# A Minibinder on an SDR Oxidoreductase, One Replacement at a Time

The target is an SDR family oxidoreductase from Pseudomonadota, a member of a large family of enzymes that use NAD(P) cofactors. The binder is a 78-residue minibinder. Its structures and the outcomes below were computed, not measured: they are what a structure prediction model leads us to expect, and real binding may differ.

Target sequence: MDGFHANGAHFVRANDDIDIVAIDMDLFDDILAVNARGHALCARHAIPALLRRGGGVMLFTSSGAAYMPDHIRVAYAMSKASIHALMRHIAMHWGHEGIRANVIAPGVIMHPDLEVKAPQLKEWALERVSLNYLGAGADVAATAAMLMSEEGRYITGQVLSIDGGWSMRQ

Starting binder sequence: DRRRRRLRRIYEIISSFLDNIPFDADFVLEMPPGSSTLVPFVIVPKDDDDDDDDENVIPVNDNTIIKIYEFDIDDDDD

This is the structural model for those sequences.
């Protein structure tokens, strides 16, 4: 059974996304296609429609992997970093047309299945956050809702980490 | 007021949406200005049952698609 991986390809192959020397380059290409190309296609589809309506808001998902070092997951990290460049392109290029674009970068978030499917990940993450607990989907949703709403109207081109203080950027 | 109710509704929709997708799924949220609609784009593995001709599906490659959803912010049972 591969239940905690039901629709997520990178968990099934997490042990195969390793360092840049050892990784299978077909896997490397697949990860980039899913994450980088996938987000680009989302934007390519959405932006013309937003422009026809006089602007709007886009919010992309990334990860701390985009800027925190790791010994493994090189393809994943590269793919997530590319989303930040895409988001800044959009925010800059169509800001005058009323499009805001931002990225949220969740840390390890408590999912209903996390403790059952990946208890070692939970313990590992707890050692790294600055708070004394892991966030939940509600914590991600709260920030996402603010960014998508009028309350976030002056926020564009930004990456907001929702990770309990795991990462801190200047 | 109406702005606070709208924010709460957006929060509830996103919270429910996040509970119903895989925890490692990537998504893009989109909302036109003044819109009553929140539109997630979700990047997921292609299932044998997925239809490439569906207008709410964008192919990424042979094994991966984007599914487009619509959630009404203002409409449900007011």

## The site

The target offered a largely greasy surface built from helices and a strand, with charged residues at one edge. Three parts of the starting binder met it.

The binder's first helix placed Leu7, Ile10, Tyr11, Ile14 and Leu18 against the target's Ala138, Val140, Ala141, Ala142, Ala144 and Ala145. Near its beginning, binder Arg3 lay by the target's Glu150, with the target's like-charged Arg153 close by.

The binder's first strand ran beside the target's strand. Phe27, Leu29 and Met31 formed backbone hydrogen bonds with the target's Thr61, Leu59 and Val57. Just before it, binder Asp26 made a salt bridge with the target's Lys80.

The remaining strands supplied Phe41, Ile43, Ile58, Val60, Thr64, Ile66 and Ile68, which covered target helix residues including Val34, Gly38, Leu41, Cys42 and His45.

Each step below tested replacements on the current lead, beginning with the starting design.

## Step 1: Asp24→Val

It was Asp24→Val whose consequences for binding were computed here: binding worsened greatly. Asp24, in the loop before the first strand, had touched the target's Phe11. With valine, the model no longer placed the binder confidently. Losing one contact does not explain so large a drop, and the starting design remained the lead.

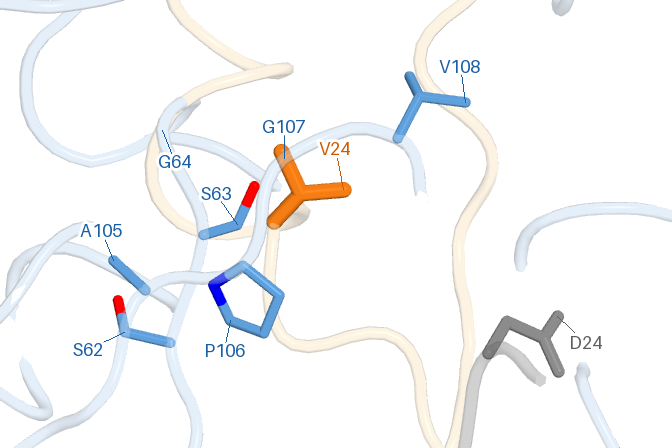
Asp24→Val laid onto the earlier design's pose, with the old side chain gray, the new one orange and target residues, including Ala105, Pro106 and Val108, blue. These views use one predicted model apiece and draw its polar contacts as dashes; a bond that most other predictions lack is treated as absent in the text.

## Step 2: Phe23→Pro and Ala25→Thr

Where Phe23→Pro and Ala25→Thr were made together, the binder's predicted affinity climbed. Both sit in the loop before the first strand. Proline kept the contact with the target's His111, and residue 25 had no steady contact before or after. Proline's restricted backbone may have steadied the loop, but the pair was not separated. Both replacements were carried forward.

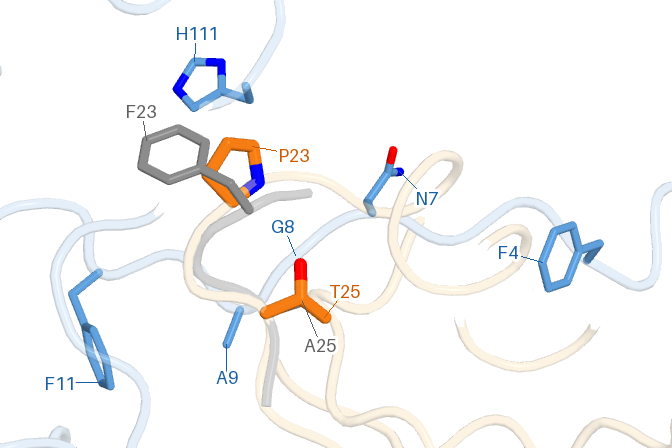
Phe23→Pro and Ala25→Thr, near the target's Asn7, Phe11 and His111.

## Step 3: Met31→Leu

Met31→Leu was predicted to render the binder about as potent as the current lead. Leucine, in the first strand, kept the backbone hydrogen bonds with the target's Val57 and the contact with its Met148. Both side chains are greasy and similar in size, which probably explains the small effect. Elsewhere, binder Arg3 exchanged a salt bridge with the target's Glu151 for simple contact. The lead kept Met31.

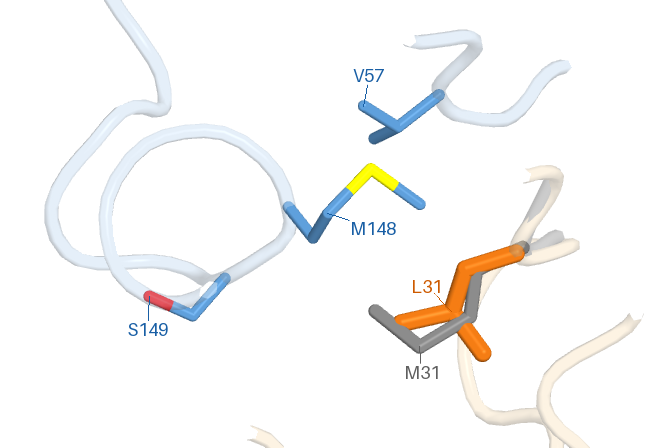
Met31→Leu, beside the target's Val57 and Met148.

## Step 4: Glu30→Tyr and Ile43→Thr

Despite Glu30→Tyr and Ile43→Thr, the modelled interaction was essentially undisturbed. Tyr30, in the first strand, still met the target's Ala46 and Leu50 and added Met58. Thr43, in the second strand, gave up Ile43's contacts with the target's Gly38, His39 and Cys42, only grazing Val34. A gain at one position may have offset a loss at the other, but the pair cannot show this. Neither was adopted.

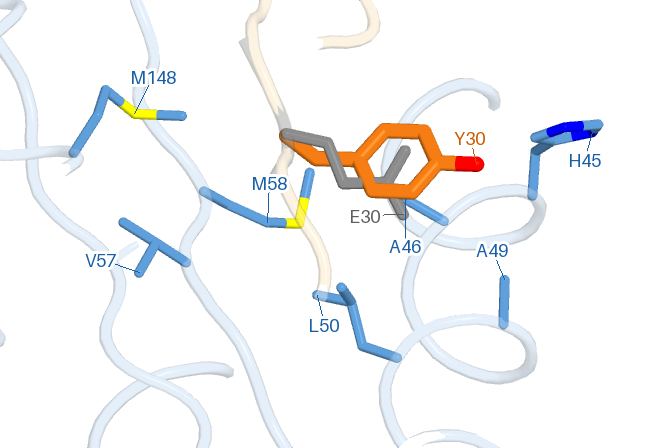
Glu30→Tyr, near the target's Ala46, Leu50 and Met58.

## Step 5: Phe71→Trp

It seemed that Phe71→Trp, placed in the current lead, was inconsequential for predicted binding. Residue 71, in the fourth strand, had no steady target contact as either aromatic side chain, so there was little for the swap to alter. Phe71 stayed.

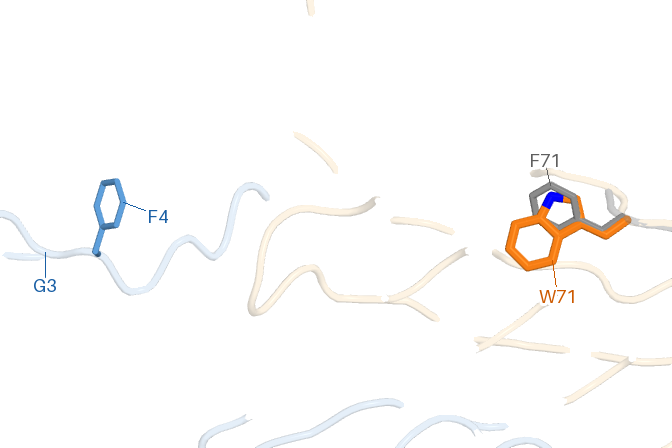
Phe71→Trp, with the target's Gly3 and Phe4.

## Step 6: Ser16→Lys and Asn20→Ser

It was Ser16→Lys and Asn20→Ser whose consequences were modelled next: binding held about level. Both positions are in the first helix, and neither side chain steadily touched the target before or after. The added positive charge therefore had no evident partner there. The lead did not change.

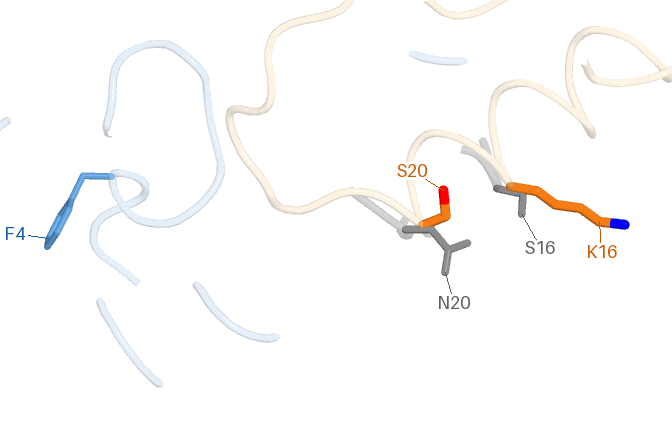
Ser16→Lys and Asn20→Ser, with the target's Phe4.

## Step 7: Ile43→Leu

Where Ile43→Leu was made, predicted affinity was roughly preserved. In the second strand, leucine kept the target's Gly38, lost His39 and Cys42, and gained Ala9. Binder Val60 also lost its contact with the target's Arg37, including a backbone hydrogen bond. Leucine's similar greasy character may have limited the cost. Ile43 was retained.

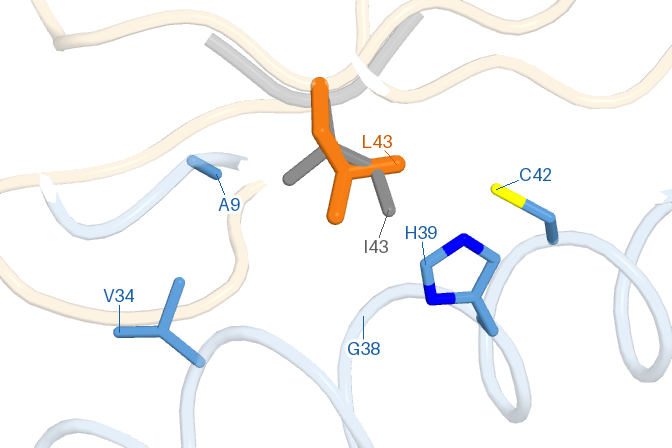
Ile43→Leu, near the target's Ala9, Gly38, His39 and Cys42.

## Step 8: Asn20→Met

Asn20→Met was predicted to leave the binder about as potent as the current lead. This first-helix position had no steady target contact with either side chain, so methionine's extra greasy surface found no clear use at the interface. The replacement was not carried forward.

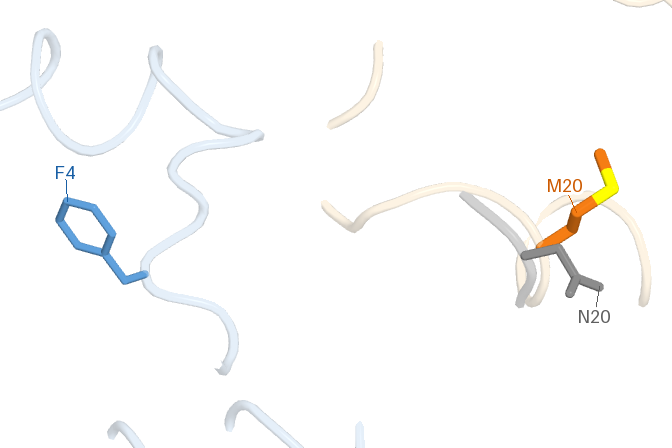
Asn20→Met, with the target's Phe4.

## Step 9: Ile13→Phe

With Ile13→Phe, the computed interaction stayed much as it was. Residue 13, in the first helix, did not steadily touch the target in either form. Elsewhere, binder Arg3 gained contact with the target's Glu151 while Met31 lost Met148. Nothing here links those shifts to the outcome, and Ile13 remained in the lead.

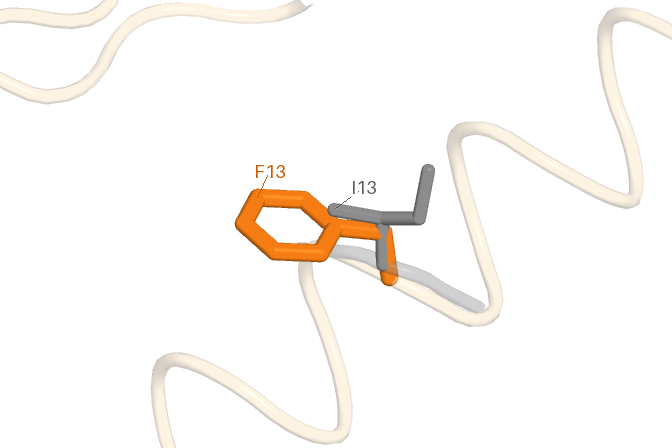
Ile13→Phe, with no target residue close enough to be drawn.

## Step 10: Arg3→Lys and Pro22→Val

It seemed that Arg3→Lys and Pro22→Val, placed together in the current lead, were unfavorable to predicted binding. Arg3, at the start of the first helix, had made salt bridges with the target's Glu150 and Glu151; Lys3 made no steady contact, although it kept the positive charge. Residue 22, in a loop, had none before or after. The binder also shifted on the target, and its Leu7 lost Glu151. Loss of the salt bridges may have contributed, but the pair leaves the cause open. The lead stood.

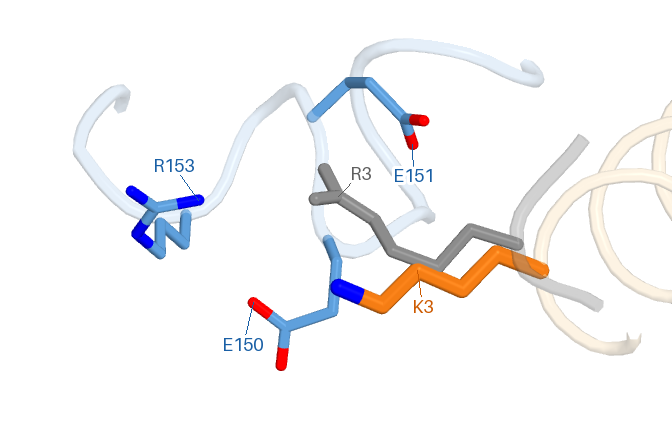
Arg3→Lys, near the target's Glu150, Glu151 and Arg153.

## Step 11: Tyr69→Gln

It was Tyr69→Gln whose consequences were computed in this step: binding held about level. Neither tyrosine nor glutamine steadily touched the target from this fourth-strand position, so losing the aromatic ring cost no direct contact. Tyr69 was kept.

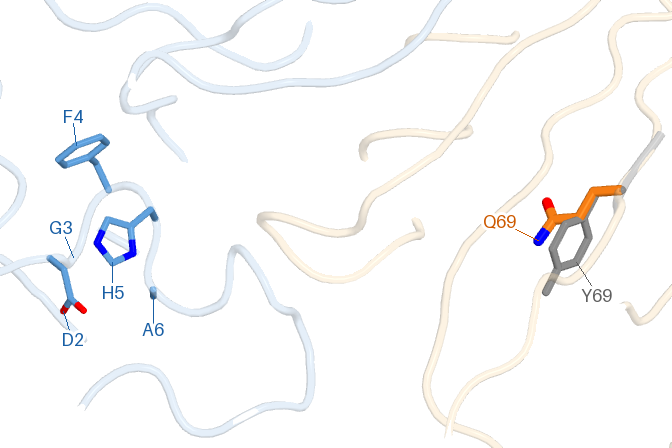
Tyr69→Gln, with the target's Asp2, Phe4 and His5 among the residues drawn.

## Step 12: Glu30→Ala

Where Glu30→Ala was made, the binder's predicted affinity climbed. Glu30, in the first strand, had lain against the target's greasy Ala46 and Leu50. The smaller Ala30 only lightly met Ala46, Val57 and Met148, so the gain did not come from fuller contact. Removing a charge from greasy surroundings is a plausible reason. The gain came even though binder Arg3 lost its salt bridge with the target's Glu150. Ala30 entered the lead.

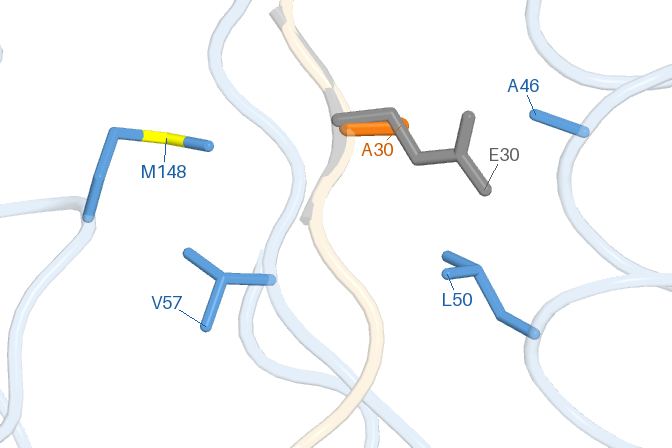
Glu30→Ala, near the target's Ala46, Leu50, Val57 and Met148.

## Step 13: Ser15→Leu and Pro32→Ala

Ser15→Leu and Pro32→Ala were predicted to render the binder about as potent as the current lead. Leu15, in the first helix, gained firm contact with the target's Gly137, Ala138 and Ala141. Ala32, in the loop after the first strand, kept Arg53 but lost Leu50. The added greasy contact may have balanced that loss, though the two were not tested apart. The lead was unchanged.

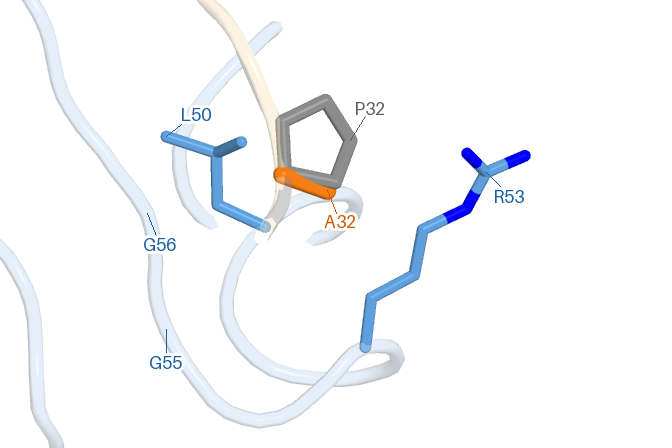
Pro32→Ala, near the target's Leu50 and Arg53.

## Step 14: Asp48→Glu

With Asp48→Glu, the modelled interaction was essentially undisturbed. This loop position had no steady target contact, and the replacement preserved its negative charge. Binder Ile68 gained contact with the target's His45, without a discernible benefit. Asp48 stayed.

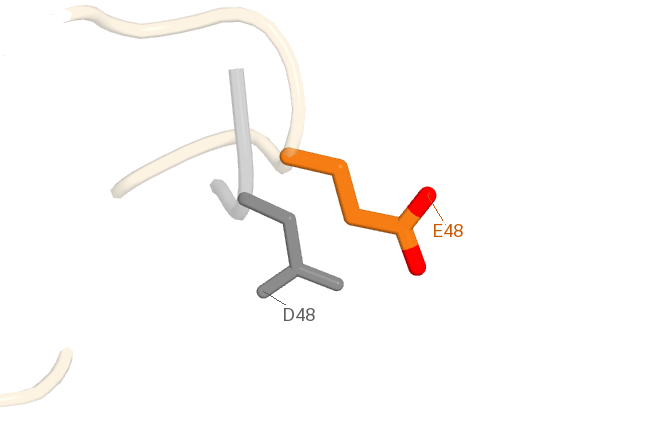
Asp48→Glu, with no target residue close enough to be drawn.

## Step 15: Asp24→Gly

It seemed that Asp24→Gly, placed in the current lead, was inconsequential for predicted binding. Asp24 now touched the target's Asn7; Gly24 merely grazed Gly8. Binder Pro45 gained the target's Phe11. Since glycine was tolerated, loss of the aspartate's charge alone cannot account for valine's poor result in step 1. Asp24 was retained.

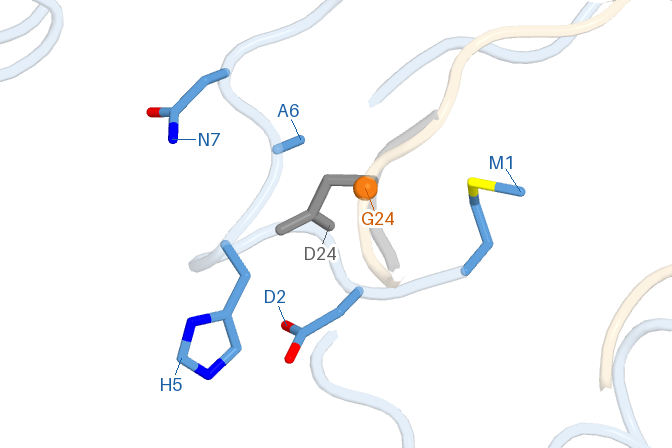
Asp24→Gly, with the target's His5, Ala6 and Asn7 among the residues drawn.

## Step 16: Leu18→His and Phe27→Thr

It was Leu18→His and Phe27→Thr whose consequences were modelled here: binding worsened greatly. Leu18, in the first helix, had covered the target's Val140 and Ala141; His18 held no steady contact. Phe27, in the first strand, had both packed against and hydrogen-bonded with Thr61; Thr27 only grazed Leu59, Phe60 and Thr61. Losing two greasy anchors probably hurt, but their shares cannot be divided. Neither replacement was kept.

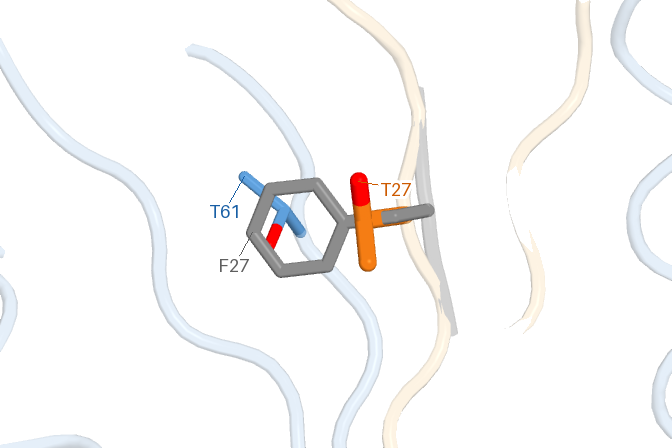
Phe27→Thr, beside the target's Thr61.

## Step 17: Met31→Leu and Asn63→Gly

Where Met31→Leu and Asn63→Gly were made, predicted affinity was roughly preserved. Leu31 again kept the backbone hydrogen bonds with the target's Val57 and the contact with Met148, consistent with one greasy side chain standing in for another. Residue 63, in a loop, had no steady contact in either form. The lead remained as it was.

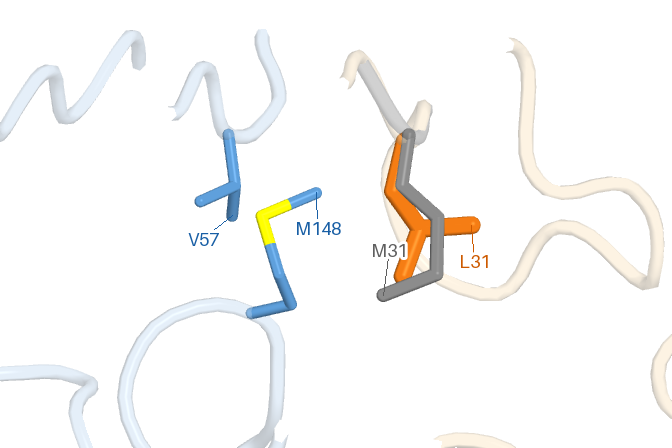
Met31→Leu, beside the target's Val57 and Met148.

## The resulting design

The best design was the one reached at step 12. It differed from the start by Phe23→Pro, Ala25→Thr and Glu30→Ala, and its predicted binding was far better.

Final binder sequence: DRRRRRLRRIYEIISSFLDNIPPDTDFVLAMPPGSSTLVPFVIVPKDDDDDDDDENVIPVNDNTIIKIYEFDIDDDDD

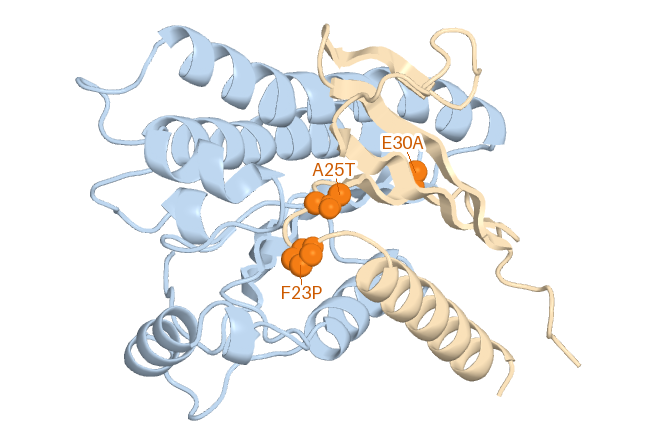
The whole final complex, with the target pale blue, the binder pale orange and the side chains that differ from the start shown as orange spheres.

## What this target wants from a binder

The predictions favor a greasy helix face, with Leu7, Ile10, Tyr11, Ile14 and Leu18 against the target's alanine-rich helix, beside a strand that hydrogen-bonds through its backbone to the target's Val57, Leu59 and Thr61. Leu18 and Phe27 are best left greasy: replacing both with more polar residues was predicted to be very costly, although either might carry most of the loss. Position 31 accepted methionine or leucine.

At position 30, small, uncharged alanine was favored over glutamate. Tyrosine there brought no net change, but it was tested only alongside Ile43→Thr. Position 43 tolerated leucine, and threonine in that same pair, so its exact shape seems less critical.

Arginine is the safer choice at position 3, facing the target's Glu150 and Glu151, though the evidence against lysine is clouded by Pro22→Val. At position 24, aspartate and glycine were tolerated, while valine is best avoided. Proline 23 with threonine 25 was favored as a pair, with no way to say which matters. Replacements at positions without steady target contact, such as 20, 69 and 71, changed little. Effort is better spent where the binder meets the target, keeping greasy anchors and avoiding unpaired charge against greasy surfaces.